# Mutating a minibinder against a Pleomorphonas protein

The target was a putative restriction endonuclease domain-containing protein from Pleomorphomonas.

Target sequence: MTRLAETPMSVEEFLRWQETQEERHELVDGRPRLMTGGTRAHRLISRNVLTFLHGALRGKPGQPMDEFAVVTAAGNIRYPDVLVDCGKGQLGDHLATGPTVVIEVASPTSLTTDYLQKPRDYASVPTISTYVILNQDIMRAAVLRRAGSELVLEGEAMGRHGLVDLPEIGVRLSLADVYEGLDLKE

Starting binder: MKETTEKMKVKKDGKPIEVEVKVTHYPEENYYDIKITDPDGKEKSERIPAKEPSLLVYFLVEKYVNN

In silico complex, binder last:
Amino acid sequence: MTRLAETPMSVEEFLRWQETQEERHELVDGRPRLMTGGTRAHRLISRNVLTFLHGALRGKPGQPMDEFAVVTAAGNIRYPDVLVDCGKGQLGDHLATGPTVVIEVASPTSLTTDYLQKPRDYASVPTISTYVILNQDIMRAAVLRRAGSELVLEGEAMGRHGLVDLPEIGVRLSLADVYEGLDLKE
Amino acid sequence: MKETTEKMKVKKDGKPIEVEVKVTHYPEENYYDIKITDPDGKEKSERIPAKEPSLLVYFLVEKYVNN
């Protein structure tokens, strides 16, 4: 019975361990969890968001990134599909220093505990003010916004004309742009 | 059968309220039962197919709380 004897991984231990692994993992409750690859739709949506934010934030302080880590107060490490880091970081950093916006593309089977727990995880990072969850197979986005120490579900955007305001980085995300090239129904 | 309960905050009429969300997965029957309980103790339950894309707990909570 070895699990009870195992010490949870610290952030530093995980980062060193992850460098030796061929597959990507997140750190959740002291245990590495394998991250699965995305579908074509997942990767196209992520690319569309990243490309839009790159263009829209040119010359501004926020840096949109993919595959970059967020460390939570509980010592979890999450790799959202896209984040915007407005922190003062160094090129050698492995962790976001001031993430403000986190954007994830939901899996079709995303009714798991992980999606229920993520708002608390991201809320524990005081710089994060907006958490957007994008649907993969219809044009819909759920938007959670910071209210004090919490991220609160404030509503949704739907359809080709749907818009997600990101006032903390001075942009407005259009679902038409997010889902460009996927030929989804409205 | 696997069951998870979590609390989440959702905006209703400009104010955050807390709901409890209970998700029960029936892997052999391939569906989920979702139960949402508001602060007044009122409950709403819905059964959805496990393979139904796009149905996120967030969308169900928003619909229940704000009709």
């Amino acid at each position: 019975m070895t699990r009870l004897a195992e010490t949870p991984m610290s952030v530093e231990e995980f980062l060193r361990w992850q460098e030796t692994q061929e597959e990507r993992h997140e750190l959740v409750d002291g245990r590495p969890r394998l991250m699965t690859g995305g579908t074509r739709a997942h990767r196209l949506i992520s690319r569309n968001v990243l490309t839009f934010l790159h263009g829209a934030l040119r010359g501004k302080p926020g840096q949109p990134m993919d595959e970059f880590a967020v460390v939570t107060a509980a010592g979890n490490i999450r790799y959202p599909d896209v984040l915007v880091d407005c922190g003062k970081g160094q090129l050698g950093d492995h962790l976001a220093t001031g993430p403000t916006v986190v954007i994830e593309v939901a899996s079709p089977t995303s009714l798991t505990t992980d999606y229920l727990q993520k708002p608390r995880d991201y809320a524990s990072v005081p710089t994060i003010s907006t958490y957007v969850i994008l649907n993969q197979d219809i044009m819909r986005a759920a938007v959670l916004r910071r209210a004090g120490s919490e991220l609160v579900l404030e509503g949704e955007a739907m359809g080709r004309h749907g818009l997600v305001d990101l006032p903390e980085i001075g942009v407005r995300l259009s679902l038409a742009d997010v889902y460009e090239g996927l030929d989804l129904k409205e | 059968m696997k069951e998870t309960t979590e609390k989440m905050k959702v905006k209703k009429d400009g104010k955050p309220i807390e709901v409890e969300v209970k998700v029960t997965h029936y892997p052999e029957e391939n569906y989920y039962d979702i139960k949402i309980t508001d602060p007044d103790g009122k409950e709403k339950s819905e059964r959805i197919p496990a393979k139904e894309p796009s149905l996120l707990v967030y969308f169900l909570v928003e619909k229940y709380v704000n009709n």

All structures and outcomes here are computer predictions, untested by experiment.

The first mutant, E52K/S54T, ranked about level with the starting binder, which remained the parent sequence. Both mutations lay in the loop before the binder's helix. E52 had only grazed the target's P108, and lysine found no lasting partner. Threonine replaced the hydrogen bonds from S54's backbone to the target's N135 and D137 with light contacts, while the binder's V57 gained contact with the target's T112. These losses and gains may have offset each other.

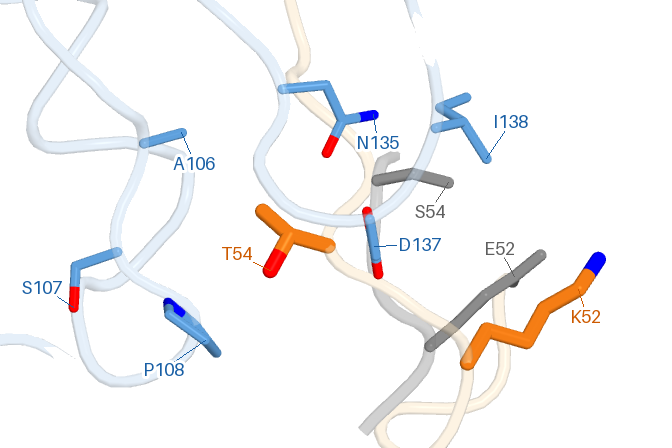
S54T and E52K near the target's P108, N135 and D137, with old side chains in gray, new ones in orange and target residues in blue. Each close-up shows one of several predicted models, with close polar atoms joined by dashes; the description keeps to bonds found in a majority of the models.

Y58L/F59Y, in the helix, was expected to enhance affinity and became the parent sequence. Y58 had hydrogen-bonded to the backbone of the target's Y115 and rested among its Y115, P119, I133 and L153. Leucine touched this hydrophobic patch only lightly. Next door, Y59 kept the old phenylalanine's contacts with the target's R140 and E156. The binder's V57 now reached the target's T112, and its E62 the target's L153 and G155, so a smaller residue at 58 may have let the helix settle more comfortably.

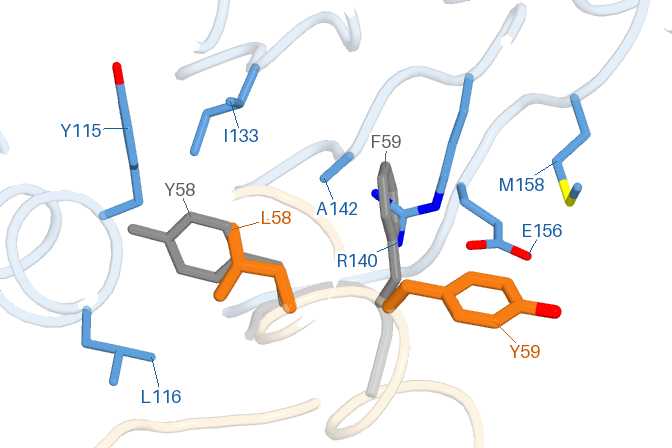
Y58L and F59Y with the target's Y115, I133, R140 and E156.

With E6A/K51I/L55Q, predicted binding was much weaker, and the binder could not be placed reliably. In the parent sequence, E6 on the first strand had formed a salt bridge with the target's R120 and a hydrogen bond with its Q117. L55 in the helix had leaned on the target's I133 and N135, whereas K51 in the loop had no regular partner. Removing a charge pair and making a hydrophobic contact polar were both plausible causes.

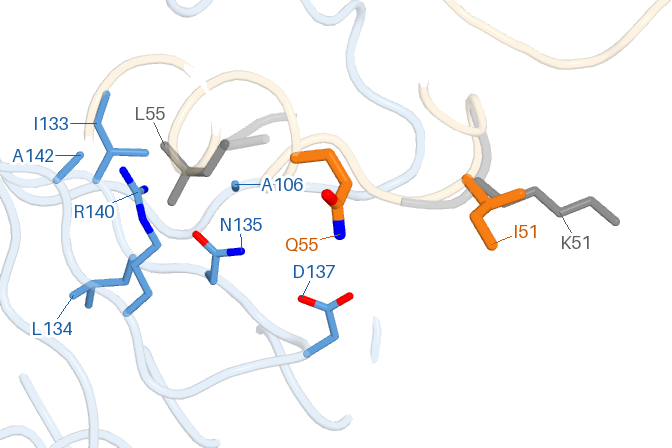
L55Q and K51I laid onto the parent sequence's pose, with the target's A106, I133 and N135.

V21I/S54A ranked far lower than the parent sequence. Isoleucine on the second strand still met the target's L116, and alanine in the loop still met its Y115. Farther along the helix, however, the binder's V61 and E62 both lost touch with the target's L153. The contacts at the mutated sites did not explain so large a drop.

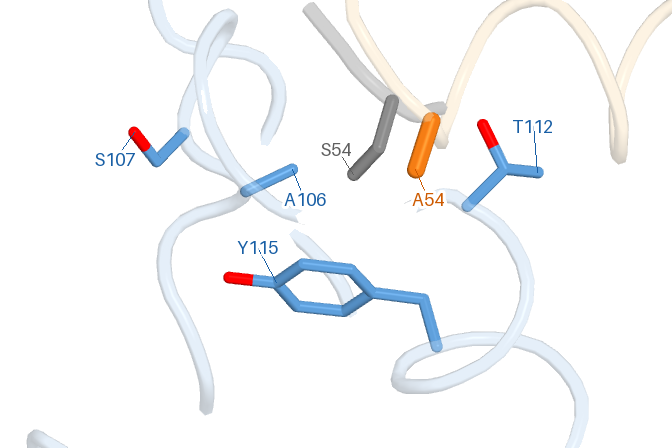
S54A beside the target's A106, T112 and Y115.

The predicted effect of E6I/K11L/L58F was strongly negative. The two first-strand mutations each removed a salt bridge, from E6 to the target's R120 and from K11 to its E154, although position 11 kept its backbone hydrogen bond to the target's L153. Phenylalanine at 58 made fuller contact than leucine with the target's Y115, I133, A142 and L153. Either that added contact could not make up for the lost charge pairs, or the ring's bulk was itself a burden.

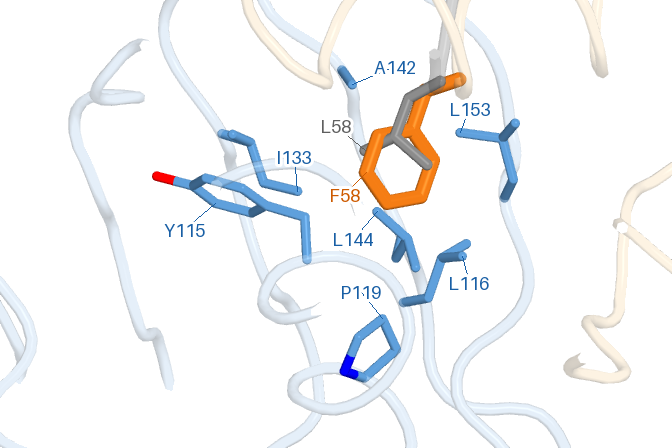
L58F among the target's Y115, I133, A142 and L153.

K2L/S54D was expected to reduce affinity sharply. Position 2, on the first strand, had no lasting contact with either side chain. Aspartate at 54 stayed against the target's Y115 and also reached its A106. Holding a negative charge against these largely nonpolar neighbors may have been costly, though its effect could not be separated from that of K2L.

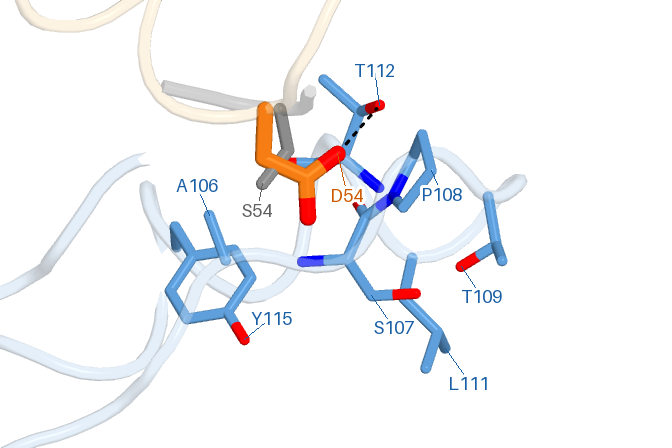
S54D with the target's A106, T112 and Y115.

K9F/L55I ranked higher, and both mutations were carried forward. On the first strand, phenylalanine gave up K9's salt bridge to the target's E150 but still lay against the target's E150 and V152 and kept the backbone hydrogen bond to its L153. Isoleucine at 55 retained leucine's contacts with the target's I133 and N135 and added A106 and Y115, suggesting that its branching suited this mostly hydrophobic spot. New hydrogen bonds also ran from the binder's S54 to the backbone of the target's S110, and from the binder's Y59 to the target's N135.

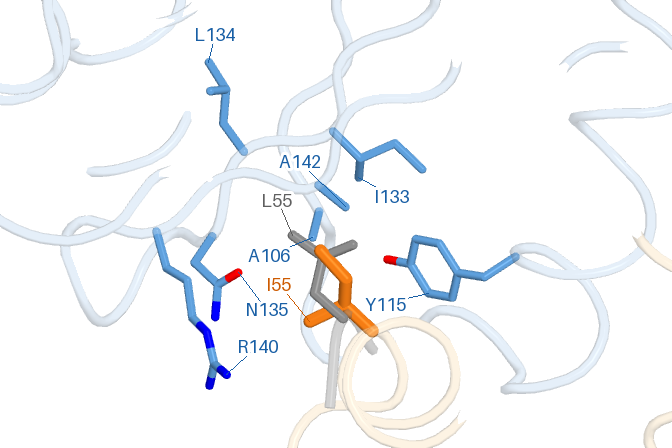
L55I among the target's A106, Y115, I133 and N135.

T4F/F9K/E62N ranked far worse, and the prediction gave no dependable arrangement of the two proteins. Beforehand, T4 on the first strand had touched the target's T113, F9 its E150 and V152, and E62 in the helix its L153 and G155. Lysine at 9 had been compatible with the earlier complexes, so that reversion alone seemed an unlikely explanation, but there were no new contacts to identify the cause.

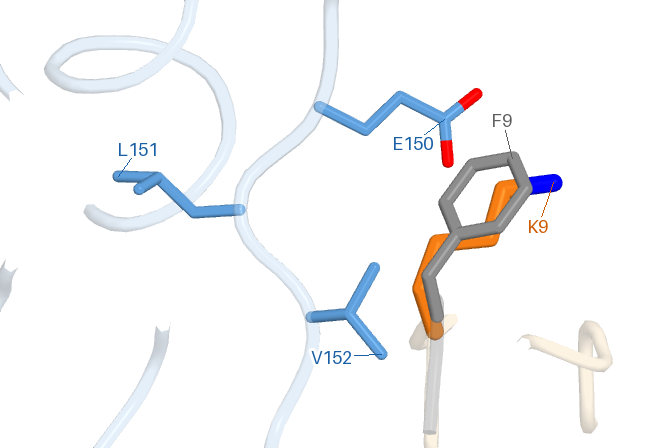
F9K beside the target's E150, L151 and V152.

Predicted binding was weaker for I34V/I55A. I34, on the third strand, had only brushed the target's T112, and valine lost even that. Alanine at 55 kept just faint contact with the target's Y115 and N135, and the hydrogen bonds from the binder's S54 and Y59 disappeared. A methyl group was probably too small to fill isoleucine's place and steady the residues around it.

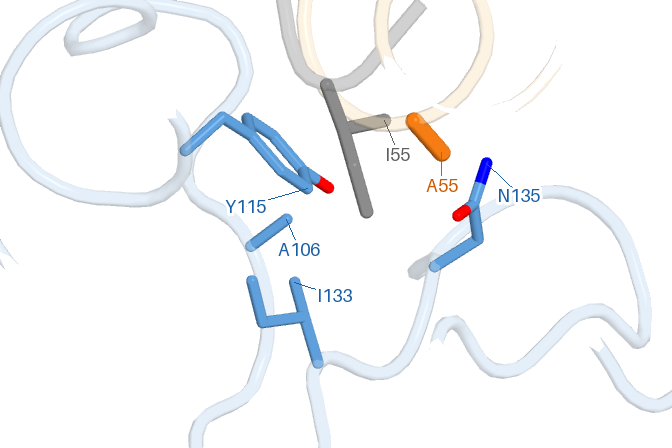
I55A with the target's A106, Y115, I133 and N135.

S54V/Y59H had a negative predicted effect. Valine sat against the target's A106, L111 and Y115, but serine's hydrogen bond to the target's S110 was gone. Histidine hydrogen-bonded to the target's R140 and E156 while giving up tyrosine's bond to N135 and its contacts with A141 and A142. The binder's E52 also came close to the target's D137, bringing two negative charges together. The new hydrogen bonds apparently did not cover these costs.

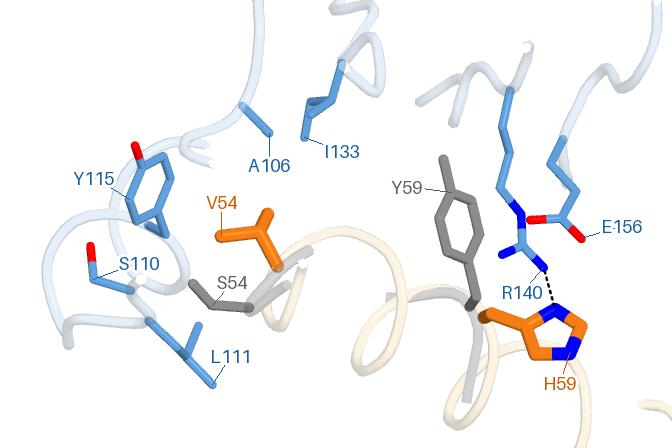
Y59H and S54V with the target's S110, Y115, R140 and E156.

The helix mutant V57Y/Y59K ranked lower. V57 had touched the target's T112 and L116, and tyrosine extended this to L111 and Y115, with a hydrogen bond to T112. Lysine at 59, though, held none of Y59's contacts, perhaps because a flexible, positive side chain was a poor neighbor for the target's R140. The binder also shifted on the target, so the effects went beyond the two sites.

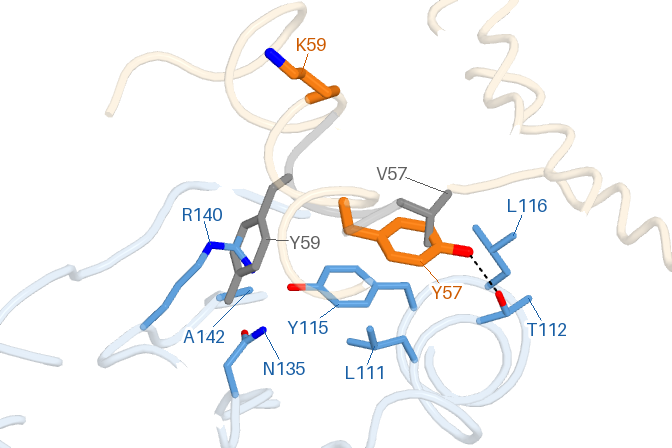
V57Y and Y59K with the target's T112, L116, N135 and R140.

For V23M/V57T, the expected loss of affinity was large. Methionine on the second strand touched the target's T112, as valine had. Threonine at 57 lost hold of the target's T112 and L116, and the binder's S54 and Y59 lost their hydrogen bonds. Threonine is nearly the shape of valine, so its polarity may have been the trouble, or the longer methionine may have crowded the same area.

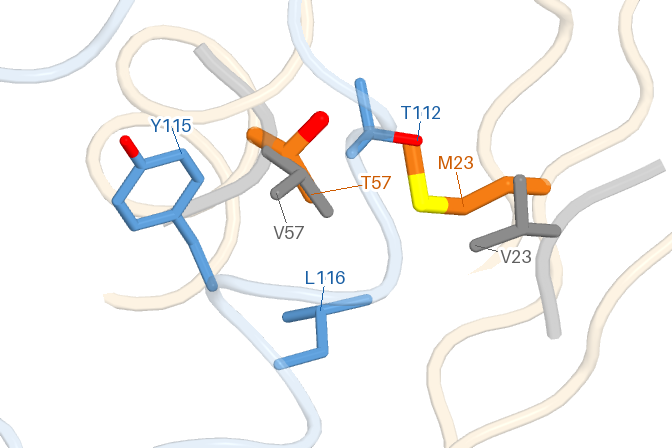
V23M and V57T near the target's T112, Y115 and L116.

M8I/I55A/L58I ranked far below the parent sequence. The binder moved to a different position, with residue 8 on the first strand trading the target's L153 for L116, and residue 58 trading the target's Y115 for R140. Alanine at 55 made no lasting contact, and the binder's E6 lost its hydrogen bond to the target's Q117. Reshaping these hydrophobic side chains together probably undid the fit that had located the helix.

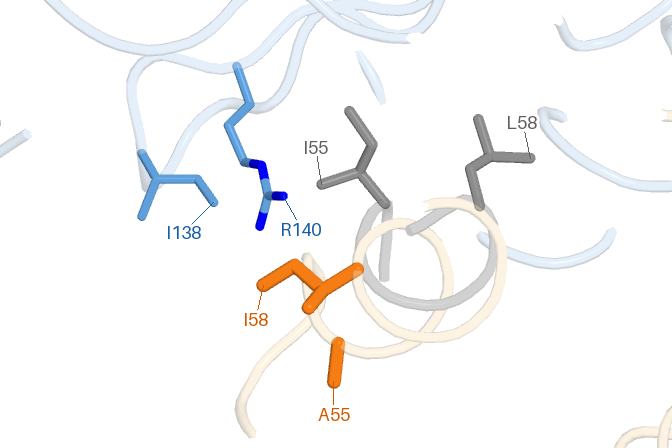
I55A and L58I near the target's I138 and R140, with the old binder laid onto the new pose.

V21A/Y59L gave much weaker predicted binding. Alanine on the second strand scarcely reached the target's L116, which valine had rested against. Leucine at 59 still met the target's R140, A142 and E156 but had no hydroxyl to bond with its N135. The binder's M8 and I55 also lost contact with the target's L153 and Y115, respectively, suggesting that the two smaller side chains loosened a wider area.

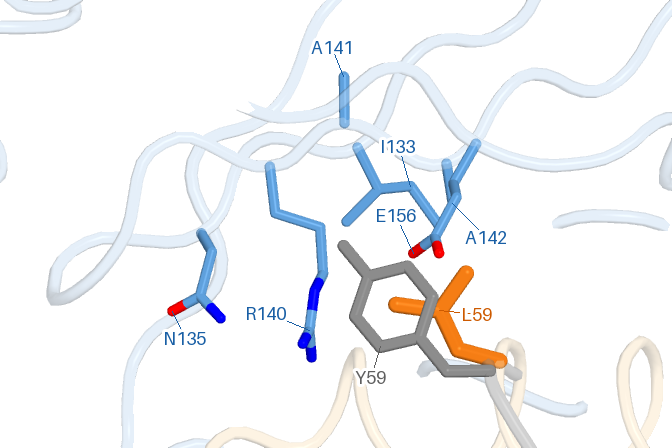
Y59L with the target's N135, R140, A142 and E156.

The predicted effect of E6D/S54G/E62N was positive, making this mutant the parent sequence. Aspartate at 6 preserved the salt bridge to the target's R120 while dropping the bond to its Q117, and asparagine at 62 only skimmed the target's L153 and G155. The gains appeared in the loop. Glycine exchanged serine's contacts for a backbone hydrogen bond to the target's T112, and the binder's E52 now touched the target's L111 and hydrogen-bonded to both the backbone and side chain of T112. Glycine's backbone freedom may have allowed this arrangement, though it was not tested alone.

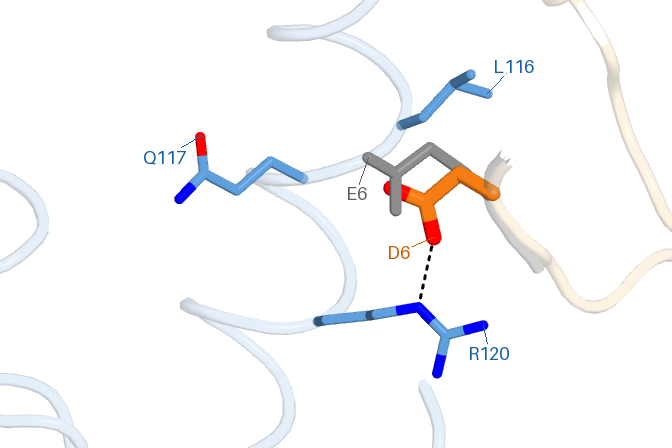
E6D with the target's L116, Q117 and R120.

P53T/L58M was expected to reduce affinity. In the loop, proline had rested on the target's T112, whereas threonine met its P108, and the binder's E52 lost its new hydrogen bonds. Methionine at 58 reached beyond the target's Y115 to its P119, I133 and L144. That broader contact apparently mattered less than the loop's shape, which the rigid proline may have helped to set.

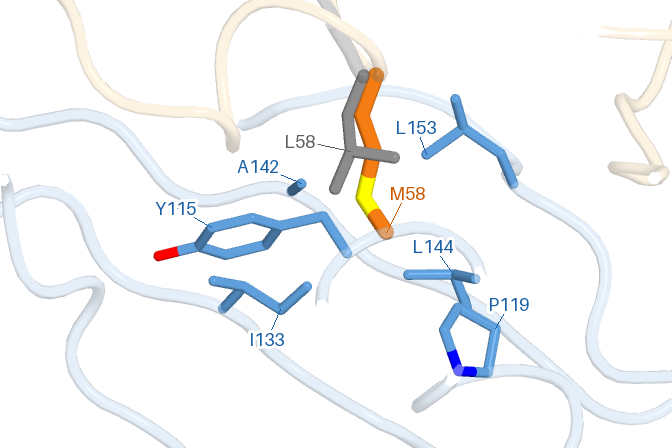
L58M among the target's Y115, P119, I133 and L144.

K11Q/Y59W ranked worse than the parent sequence. Glutamine kept the backbone hydrogen bond to the target's L153 but, being neutral, lost lysine's salt bridge to its E154. Tryptophan stayed against the target's R140 and E156 without tyrosine's contacts to N135, A141 and A142. The binder's E52 also lost its bonds to the target's T112. Either mutation could have contributed.

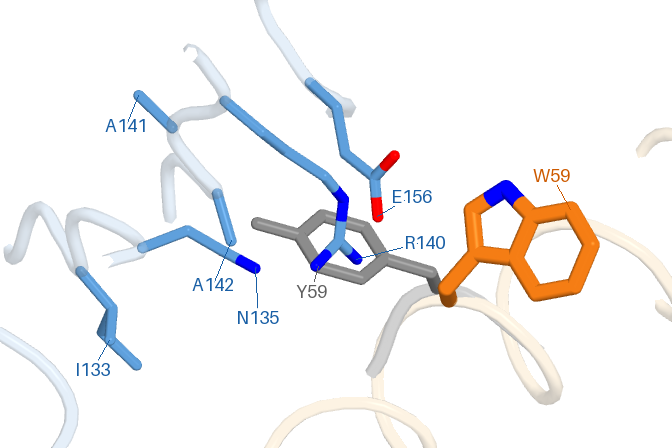
Y59W beside the target's N135, R140 and E156.

With F9Y/K11Y/Y59W, predicted binding was weaker. Tyrosine at 9 reproduced phenylalanine's contacts, while tyrosine at 11 lay against the target's V152 and E154 with no salt bridge. Tryptophan only grazed the target's R140 and E156, and the hydrogen bonds from binder positions 52 and 59 were again missing. Added aromatic surface seemed a poor substitute for those polar interactions.

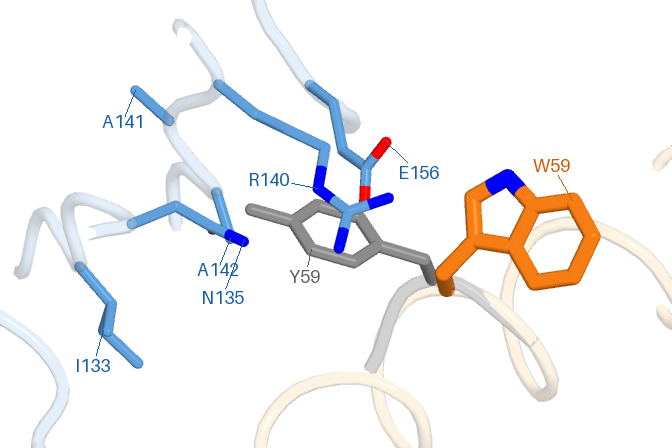
Y59W with the target's N135, R140, A142 and E156.

The best design overall came from the E6D/S54G/E62N mutant. It carried E6D/K9F/S54G/L55I/Y58L/F59Y/E62N relative to the starting binder, ranked far higher than that binder, and had a confidently predicted interface.

Final sequence: MKETTDKMFVKKDGKPIEVEVKVTHYPEENYYDIKITDPDGKEKSERIPAKEPGILVLYLVNKYVNN

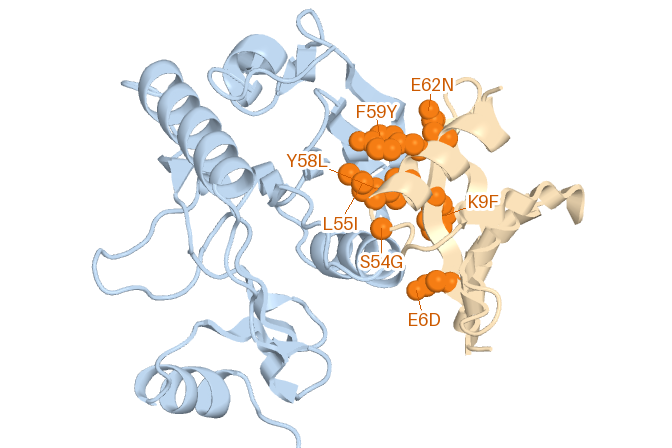
The whole final complex, with the target in pale blue, the binder in pale orange and the side chains that differ from the start as orange spheres.

The predictions favored a binder that held this target with a strand, a loop and a helix, although the preference at any one position is an inference because mutations always came in groups. On the first strand, binder positions 9 and 11 made backbone hydrogen bonds to the target's L153, supported by hydrophobic M8, F9 and V10. The favored charges on either side were an acid at 6 for the target's R120 and a lysine at 11 for its E154. In the loop, the binder's E52, P53 and G54 gathered around the target's T112, and valines at 21, 23 and 57 gave compact contact with the target's L116 or T112.

In the helix, the predictions favored isoleucine at 55 against the target's A106, Y115, I133 and N135, leucine at 58 against its Y115, and tyrosine at 59 to lie along its R140 and hydrogen-bond to its N135. Mutants ranked lower when they removed the charge at 6 or 11, put a small or polar residue at 55, or replaced P53, L58, Y59 or those valines. Larger side chains at 57 and 58 touched more of the target yet appeared in lower-ranking mutants, so the predictions favored modest hydrophobic groups there, with the surrounding hydrogen bonds and salt bridges left intact.